Substitutions in an antibody Fv against a DUF3718 protein

The target is a DUF3718 domain-containing protein from Gammaproteobacteria: MKKTLLLASLIAASVTFAPVTKADNISLRICEYVAANDKNRLRSFMKQNKLKIRTLFGSIECNGQNLLVFAASNSALETGEFIIGKVPSKEVAKHIAEIGKYSKHLEEEAKERVK

The starting Fv, with heavy (H:) and light (L:) chains each numbered sequentially: VH: EVQLVESGGGLVQPGGSLRLSCAASGFTFPPRYMNWVRQAPGKGLEWVGEIKYKPDSYTTHYAESVKGRFTISRDDSKNSLYLQMNSLKTEDTAVYYCARLGRRVVIPLGGQVEKDPWGQGTTVTVSS VL: DIVMTQTPLSLSVTPGQPASISCKSSQSLLKGNIFTYLNWVLQKPGQSPQRLIYEASNRDSGVPDRFSGSGSGTDFTLKISRVEAEDVGVYYCMQTLDLPTFGQGTKLEIK

Backbone model:
């Protein structure tokens, strides 16, 4: 009787899920704070995890968009301005046209950044 | 569904030329770097080259073995990737794959990380 | 170019037994202190390649949990806890920190 219950537990053990990595959790959190226009949480989260926008910009896309375009497409003006100020100006310059498709305000901030 | 479909392979003589095409569907193509990878018969995978996207001025990079002979291009309006192969050699005989070899973590809000698709391949045979 | 070195190049395994494949990069694949640009790719016989593992340890959707990736910096391992007949093929590690490069491949066979 009790030895036959071990066969049932083997069936249950075949269903497992891989853990989400630290990098995936960090990336998701950044995307969420940018979309929510939550500059204070974004800044605090970056500081707490010893992260810099400059070093991560080339590594993260949110909904298939880089952080500048993603902020613009979500009308996230405060996080968008924060990101514009942290990304190297030569890199910001590459994205001005696409930013402008979604946000005139962030386009102007980006143009000012690259002067 | 995410798909990459190569075409244009065939038999060609040494010194000849061939143009491969790759049609993309099921993902947002224009903001993606795209790659060609080849596999000679019985051999491993060899990266051939990449093409970046519009913000990077469509910059290309090539494996040394093909540099100067192969040219990658793309047409974002057609979601298409191309490989122009000139001055072909017998050692270019391979199956050619187009692939998205993700160099960024793509996080869909509320979803799973996007897969990096490979095409089915198209065969190029360079023989006299 | 970042050189990727796999060992072993060939592996013959009895079904139900574990398998382990090692990959070493010529330089660290870590970026931003959190992103590891190491992938594992499987090419089954007669099929095109498909990604199994991204960022060293993350399984793609649909990949069985008997596959696990580990490692950091320059030393990486793919493990299969219990090899099945459908696992046969050639396994490649690939880096995407810079211009993509592949390991030589490890051919897994059932003995």
């Amino acid at each position: 009787m009790k030895k036959t219950l071990l066969l049932a537990s083997l069936i249950a053990a075949s269903v497992t899920f891989a853990p989400v990595t630290k990098a995936d959790n960090i990336s998701l959190r950044i995307c969420e704070y940018v979309a929510a226009n939550d500059k204070n949480r974004l800044r605090s989260f970056m500081k707490q995890n010893k992260l810099k926008i400059r070093t991560l910009f080339g590594s993260i896309e949110c909904n298939g968009q880089n952080l500048l375009v993603f902020a613009a497409s979500n009308s996230a003006l405060e996080t968008g301005e924060f990101i514009i100020g942290k990304v190297p100006s030569k890199e910001v310059a590459k994205h001005i046209a696409e930013i402008g498709k979604y946000s005139k305000h962030l386009e102007e901030e980006a143009k000012e950044r690259v002067k | 569904e995410v798909q990459l479909v190569e075409s244009g392979g065939g038999l060609v003589q040494p010194g000849g030329s061939l143009r491969l095409s790759c049609a993309a569907s099921g993902f947002t193509f224009p903001p993606r770097y795209m790659n060609w990878v080849r596999q000679a018969p019985g051999k491993g995978l060899e990266w051939v080259g990449e093409i970046k996207y519009k913000p990077d001025s469509y910059t290309t990079h090539y494996a040394e073995s093909v540099k100067g002979r192969f040219t990658i291009s793309r047409d974002d309006s057609k979601n298409s990737l191309y490989l122009q192969m000139n001055s072909l050699k017998t050692e270019d005989t391979a199956v050619y794959y187009c692939a998205r070899l993700g160099r960024r973590v793509v996080i869909p809000l509320g979803g799973q990380v996007e897969k990096d698709p490979w095409g089915q391949g198209t065969t190029v045979t360079v023989s006299s | 170019d970042i050189v990727m070195t796999q060992t072993p190049l060939s592996l013959s395994v009895t079904p139900g037994q574990p398998a382990s494949i090692s990959c070493k990069s010529s330089q660290s694949l870590l970026k931003g202190n959190i992103f590891t640009y190491l992938n594992w790719v499987l090419q089954k016989p007669g099929q095109s390649p498909q990604r199994l593992i991204y960022e060293a340890s993350n399984r793609d959707s649909g990949v069985p949990d008997r596959f696990s990736g580990s490692g950091s910096g320059t030393d990486f391992t793919l493990k299969i806890s219990r090899v099945e007949a459908e696992d046969v093929g050639v396994y490649y590690c690939m880096q995407t920190l810079d211009l993509p490069t592949f390991g030589q491949g490890t051919k897994l066979e059932i003995k």

All structures and binding effects here are predictions, not measurements, and may be mistaken.

1. Problem: Does H:p.Ile107Tyr + H:p.Leu109Gly leave affinity intact? Solution: Yes, predicted affinity holds, and the starting design remains the template, the best design so far. In CDR-H3, H:Ile107 rests against target Ser27, Leu28 and Cys31 and pairs backbones with Glu61 and Asn63, whereas tyrosine only leans on Asn63. Glycine gives up leucine's contacts with target Cys31, Asn63 and Phe70. The binder shifts, and new backbone pairing between H:Val106 and target Glu61 may compensate.

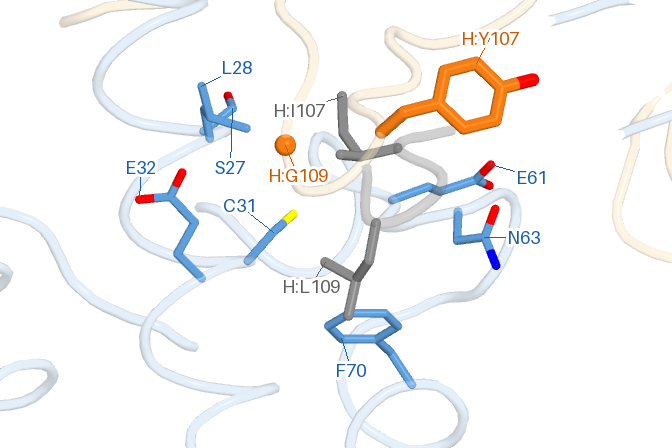
H:p.Ile107Tyr + H:p.Leu109Gly, with old side chains gray, new ones orange and target residues, including Leu28, Asn63 and Phe70, blue. In every panel, a dashed line is a polar contact in that particular model; the text counts only contacts that most of the models share.

2. Problem: How is binding affected by H:p.Val105Ile? Solution: Hardly at all, by prediction, so the template stays. Both versions of this CDR-H3 residue hydrogen-bond to target Ser59 and Glu61 through the backbone, which needs no extra methyl group. Elsewhere, L:Ile34 loses its packing against target Leu56.

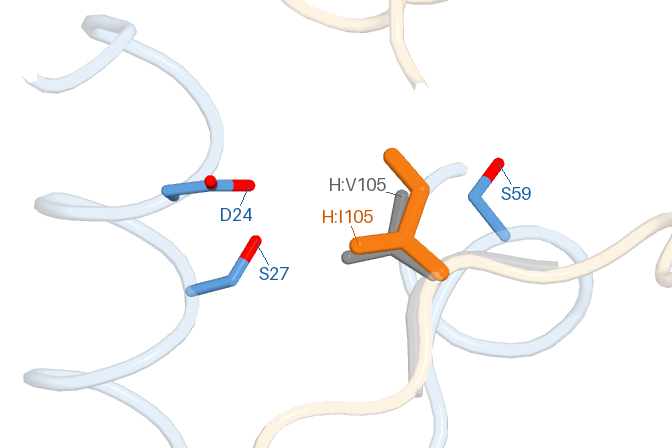
H:p.Val105Ile beside target Asp24, Ser27 and Ser59.

3. Problem: What's the verdict on H:p.Arg32Tyr + H:p.Leu109Ile + H:p.Gln112Arg? Solution: Unfavourable, with weaker predicted binding; the template stands. Tyrosine cannot supply the salt bridge from H:Arg32 in CDR-H1 to target Glu61. In CDR-H3, isoleucine reshapes the side chain facing target Cys31 and Phe70, while arginine adds charge where glutamine has no lasting contact. No reliable pose emerges, so the cause stays open.

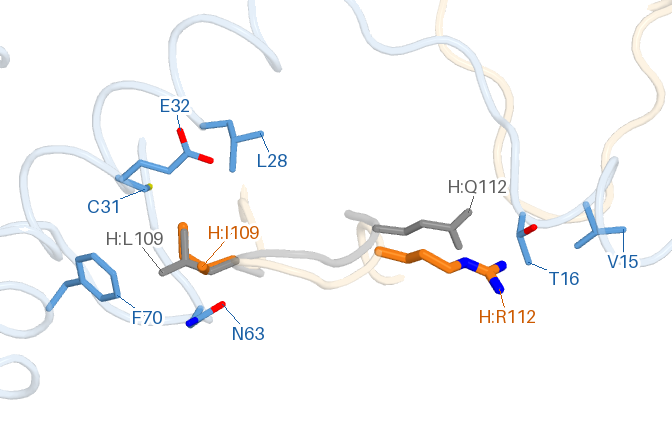
H:p.Leu109Ile + H:p.Gln112Arg with target Val15, Thr16, Cys31 and Phe70.

4. Problem: H:p.Asp56Ile + H:p.Val105Pro + L:p.Phe35Leu: keep or toss? Solution: Toss; predicted binding worsens greatly. Isoleucine removes the CDR-H2 charge paired with target Lys94, and proline lacks the amide hydrogen used in backbone pairing. Leucine shrinks the CDR-L1 side chain lying against target Ala23, Leu56, Ser59 and Ile60. Any of these could matter, but the candidate's placement is uncertain.

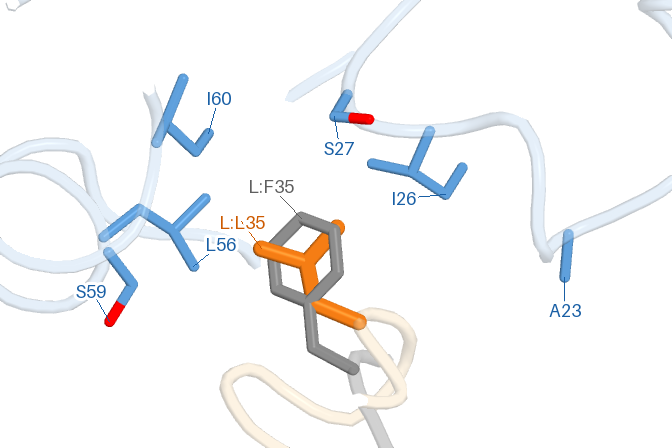
L:p.Phe35Leu among target Ala23, Leu56, Ser59 and Ile60.

5. Problem: Does H:p.Arg32Thr + L:p.Ile34Leu + L:p.Arg59Tyr preserve affinity? Solution: Yes, computed affinity is similar, and the template is unchanged. Threonine loses the salt bridge to target Glu61, suggesting that it is dispensable here. Leucine in CDR-L1 stays against the hydrophobic target residues Ile26 and Leu56, trading Leu51 for Ala23. Tyrosine in CDR-L2 loses only glancing contact with target Phe17 and Ala18.

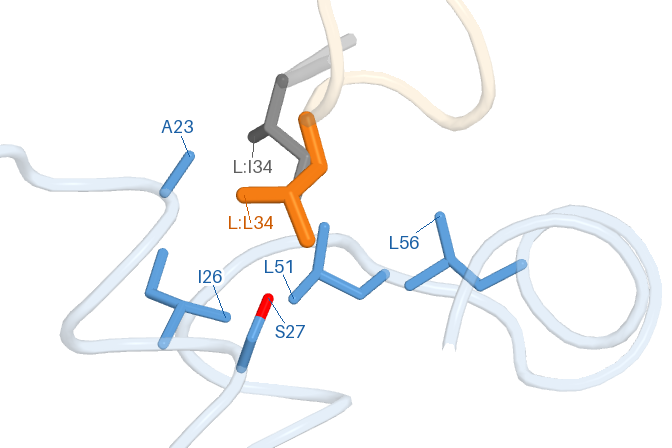
L:p.Ile34Leu near target Ala23, Ile26, Leu51 and Leu56.

6. Problem: How does binding respond to H:p.Pro55Leu + L:p.Phe35Leu + L:p.Tyr37His? Solution: Negatively, in the model, so the candidate is dropped. In the template, H:Pro55 in CDR-H2 meets target Lys94 and His95, while in CDR-L1, L:Phe35 covers target Leu56 and Ile60 and L:Tyr37 hydrogen-bonds to target Ser59. The shorter light-chain replacements may not reach, though there is no dependable pose to check.

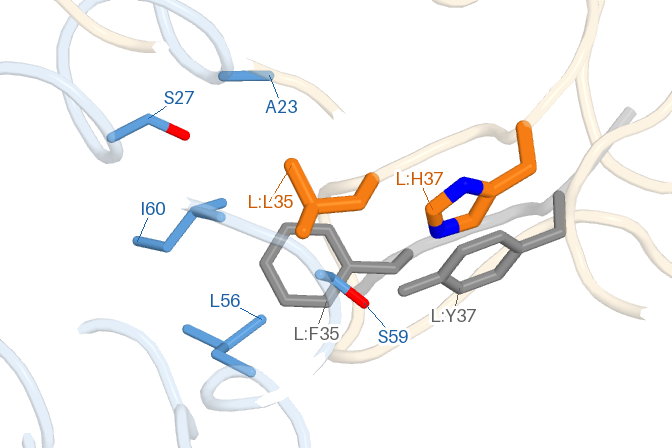
L:p.Phe35Leu + L:p.Tyr37His beside target Leu56, Ser59 and Ile60.

7. Problem: What's the verdict on H:p.Ile107Pro + H:p.Leu109Gly + L:p.Ser57Asn? Solution: Unfavourable; expected binding weakens and the template stays. The same glycine is tolerated in candidate 1, and L:Ser57 in CDR-L2 only grazes target Thr21. Proline is therefore a suspect, being small and restrictive where the loop follows target Glu61 and Asn63. However, its effect is not isolated and the pose is unresolved.

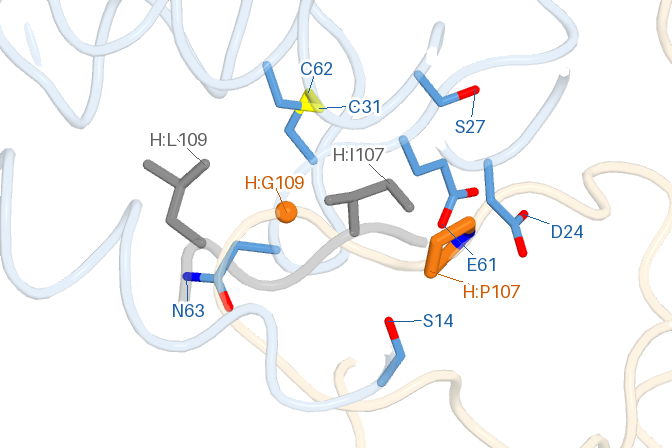
H:p.Ile107Pro + H:p.Leu109Gly with target Ser27, Cys31, Glu61 and Asn63.

8. Problem: H:p.Arg32Tyr + H:p.Tyr53Gln + H:p.Asp56Trp: keep or toss? Solution: Toss; modelled binding is far weaker. Neutral aromatic rings replace the charges paired with target Glu61 and Lys94, while glutamine replaces a CDR-H2 tyrosine that just brushes target Asn66 and His95. Lost charge pairing and added bulk are plausible causes, but the candidate cannot be placed reliably.

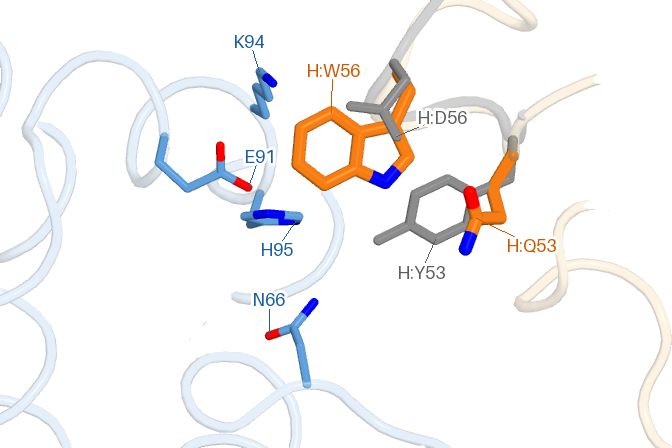
H:p.Asp56Trp + H:p.Tyr53Gln laid onto the template's pose, near target Asn66, Glu91, Lys94 and His95.

9. Problem: Does L:p.Gly32Ala leave affinity intact? Solution: Yes, predicted affinity is about level, and the template is retained. This CDR-L1 glycine skims target Leu51, Thr55 and Leu56. Alanine adds a methyl group and settles against Thr55, so there seems to be room, but no evident reward for filling it.

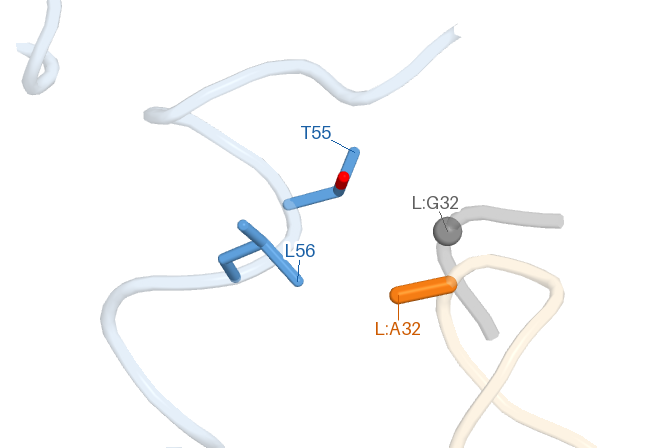
L:p.Gly32Ala next to target Thr55 and Leu56.

10. Problem: How is binding affected by H:p.Pro31Thr + H:p.Pro55Asp + H:p.Val106Tyr? Solution: Negatively, by prediction, and none is carried forward. H:Pro31 in CDR-H1 scarcely reaches target Glu61 and Gly64, H:Pro55 lies against target Lys94 and His95, and H:Val106 in CDR-H3 rests on target Glu61. Removing prolines may loosen the loops, and tyrosine may crowd the target strand. The pose is too uncertain to decide.

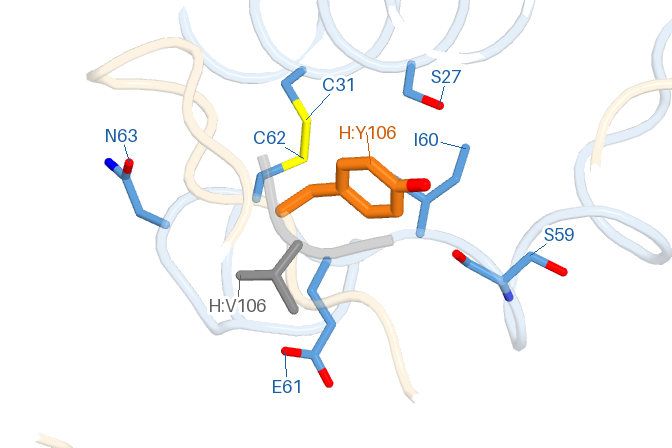
H:p.Val106Tyr laid onto the template's pose, along target Ser59 to Asn63.

11. Problem: What's the verdict on H:p.Pro55Tyr + H:p.Arg104Gln + L:p.Gly32Asn? Solution: Strongly unfavourable, with much weaker predicted binding; the template stands. H:Arg104 in CDR-H3 forms a salt bridge with target Glu61 and hydrogen-bonds to the target backbone at Gly58. Glutamine is shorter and uncharged, while the other substitutions add bulk near target Lys94 and Thr55. Without a trustworthy pose, their contributions remain unclear.

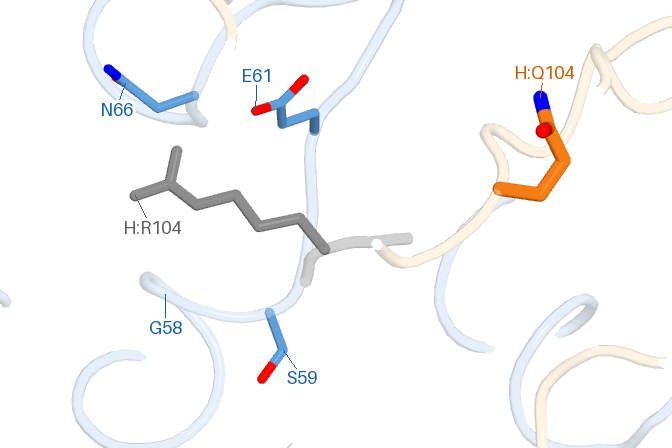
H:p.Arg104Gln laid onto the template's pose, by target Gly58, Ser59 and Glu61.

12. Problem: H:p.Lys115Met: keep or toss? Solution: Either; computed binding is essentially unaffected, and the template keeps lysine. Neither side chain makes lasting target contact from this CDR-H3 position, which probably explains why the charge matters little.

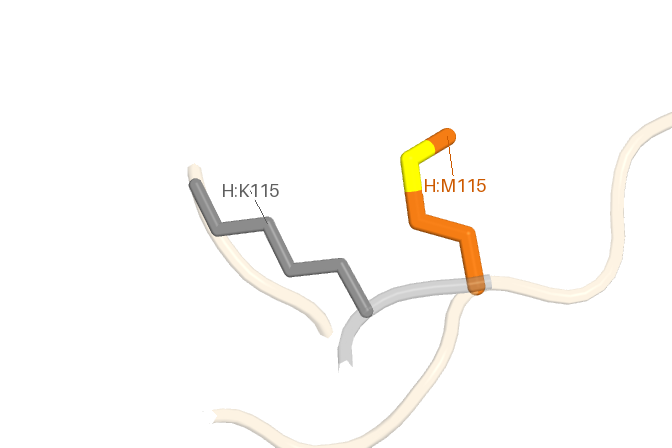
H:p.Lys115Met, with no target residue close enough to draw.

13. Problem: Does H:p.Pro108Asn + L:p.Lys31Leu leave affinity as it is? Solution: No, predicted affinity actually increases, and this candidate becomes the template. Both sites touch only lightly before and after, the CDR-H3 one near target Asn63 and the CDR-L1 one near target Thr55. However, H:Arg104 gains a hydrogen bond to the target Phe57 backbone and packing against Ile60, and H:Leu109 reaches target Glu32. Some packing against target Cys31, Leu56 and Ala23 is lost. Removing proline may let CDR-H3 settle differently, but neither substitution is tested alone.

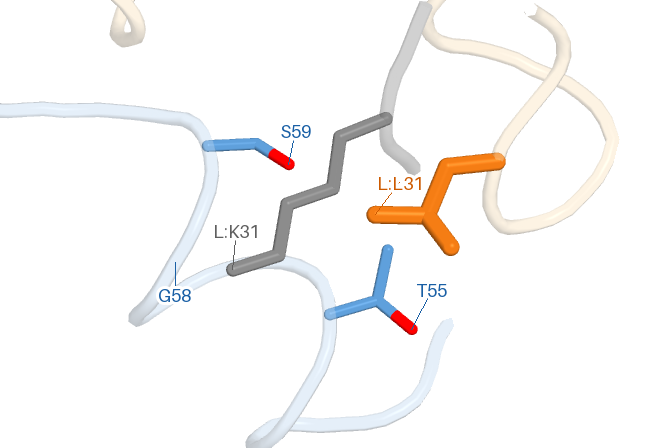
L:p.Lys31Leu near target Thr55, Gly58 and Ser59.

14. Problem: How is binding affected by H:p.Ile107Val? Solution: Negatively, in the model, so isoleucine stays. Valine preserves backbone pairing with target Glu61 and Asn63 and contact with Leu28, but no longer packs against Ser27. Side-chain reach toward this helix appears to count alongside the backbone bonds.

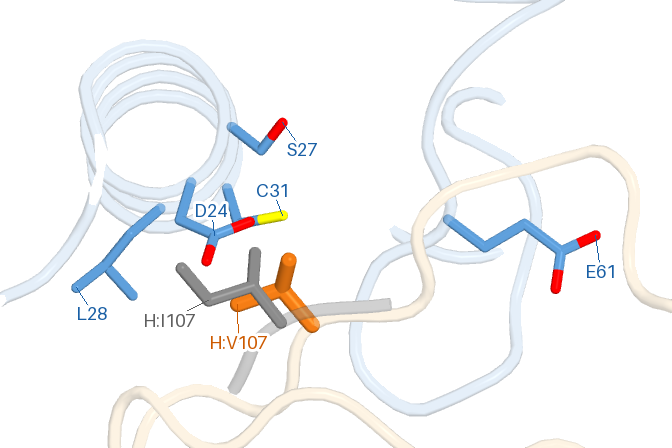
H:p.Ile107Val facing target Ser27, Leu28, Cys31 and Glu61.

15. Problem: What's the verdict on H:p.Pro31Lys? Solution: Favourable: predicted binding improves, and lysine joins the template. Proline merely grazes target Gly64, whereas the long, positive lysine reaches from CDR-H1 to form a salt bridge with target Glu98. This probably drives the gain, along with new packing of L:Glu55 against target Ala23. Meanwhile, H:Arg32 loses its bridge to target Glu61, and H:Gln112 its packing against target Phe17.

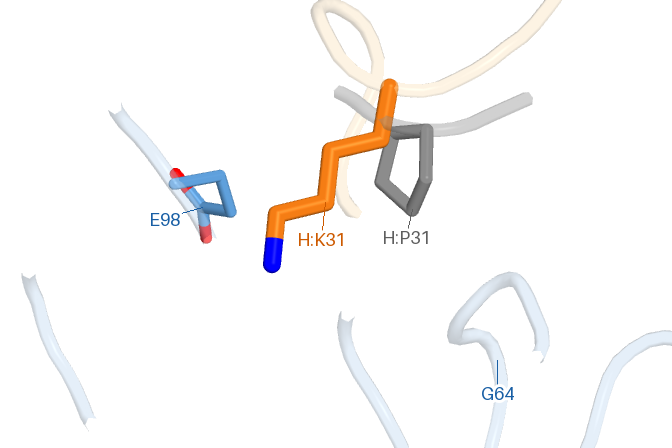
H:p.Pro31Lys with target Gly64 and Glu98.

16. Problem: H:p.Pro55Ala + L:p.Leu31Lys: keep or toss? Solution: Toss; predicted binding falls sharply. In this template H:Pro55 only brushes target Lys94 and His95, as does alanine. L:Leu31 now rests on target Thr55, and restoring lysine loosens that contact. The binder shifts, costing H:Arg104 its contacts with target Phe57 and Ile60, and H:Leu109 its contact with target Cys31. These losses seem to outweigh the restored H:Arg32 salt bridge and a new hydrogen bond from L:Asn33 to the target Lys50 backbone.

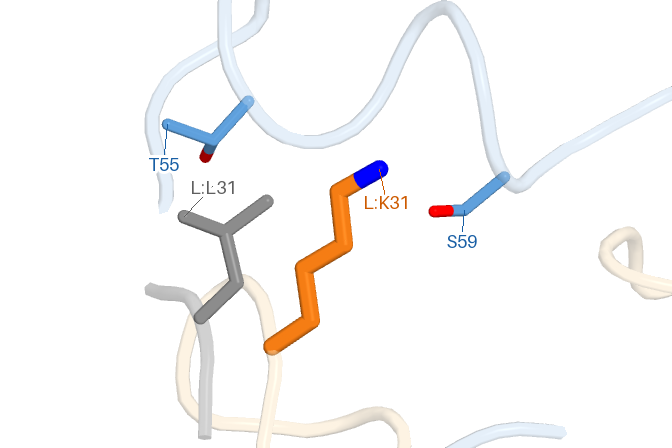
L:p.Leu31Lys beside target Thr55 and Ser59.

17. Problem: Does H:p.Pro55Ala + H:p.Val105Ile + L:p.Leu31Lys leave affinity intact? Solution: Predicted affinity actually rises, making this the new template. H:Ala55 stays marginal and L:Lys31 gives up target Thr55, but H:Ile105 adds packing against target Ala23 while keeping its backbone bonds. H:Arg32 also regains target Glu61. Only H:p.Val105Ile separates this from candidate 16, so it accounts for the rescue. Since it is neutral in candidate 2, its value apparently depends on the surrounding sequence.

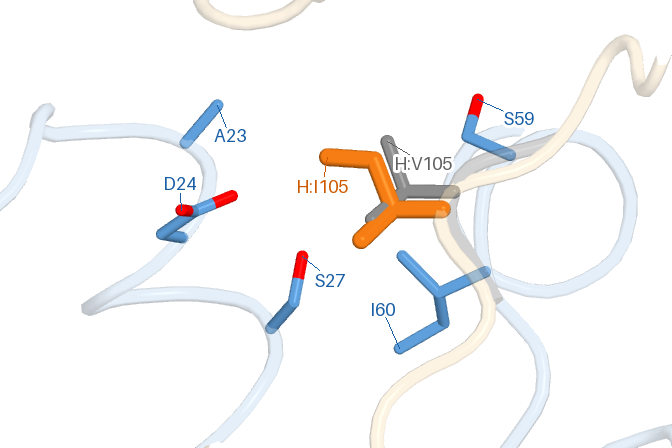
H:p.Val105Ile among target Ala23, Asp24, Ser27, Ser59 and Ile60.

Candidate 17 is the best overall and is predicted to bind far better than the start. It carries H:p.Pro31Lys + H:p.Pro55Ala + H:p.Val105Ile + H:p.Pro108Asn, with the light chain back at its starting sequence.

Final design: VH: EVQLVESGGGLVQPGGSLRLSCAASGFTFPKRYMNWVRQAPGKGLEWVGEIKYKADSYTTHYAESVKGRFTISRDDSKNSLYLQMNSLKTEDTAVYYCARLGRRIVINLGGQVEKDPWGQGTTVTVSS VL: DIVMTQTPLSLSVTPGQPASISCKSSQSLLKGNIFTYLNWVLQKPGQSPQRLIYEASNRDSGVPDRFSGSGSGTDFTLKISRVEAEDVGVYYCMQTLDLPTFGQGTKLEIK

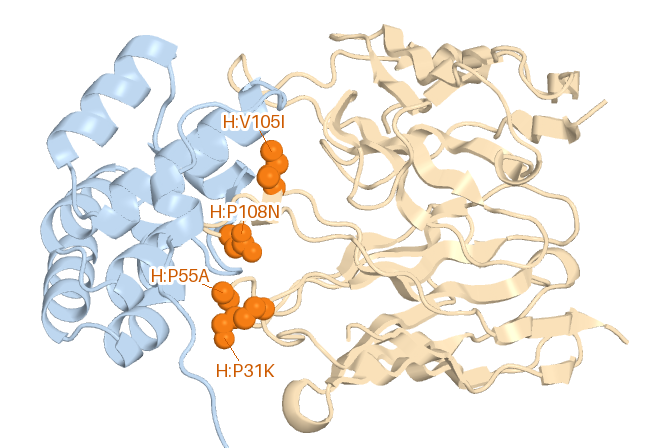
The whole final complex, target pale blue and binder pale orange, with side chains that differ from the start as orange spheres.

The predictions favour a CDR-H3 that pairs its backbone with target Ser59, Glu61 and Asn63. Along it, they favour a long, positive H:Arg104 toward target Glu61, a compact H:Val106, and isoleucines at H:105 and H:107 reaching target Ala23, Ser27 and Leu28. H:Leu109 covers target Cys31 and Phe70, although one candidate manages without it.

Around that loop, the favoured design matches charges, H:Lys31 with target Glu98 and H:Asp56 with target Lys94; the H:Arg32 bridge looks optional. Hydrophobic L:Ile34 and aromatic L:Phe35 cover target Ile26, Leu51, Leu56 and Ile60. Polar side chains supply hydrogen bonds, L:Tyr37 to target Ser59, and L:Tyr54 and L:Asn58 to target Asp24.

The predictions argue against shortening H:Ile107, and against H:p.Pro55Ala + L:p.Leu31Lys without H:Ile105. More tentatively, since these appear only in combinations, they disfavour proline at H:105 or H:107, neutralising H:Arg104 or H:Asp56, and shrinking L:Phe35.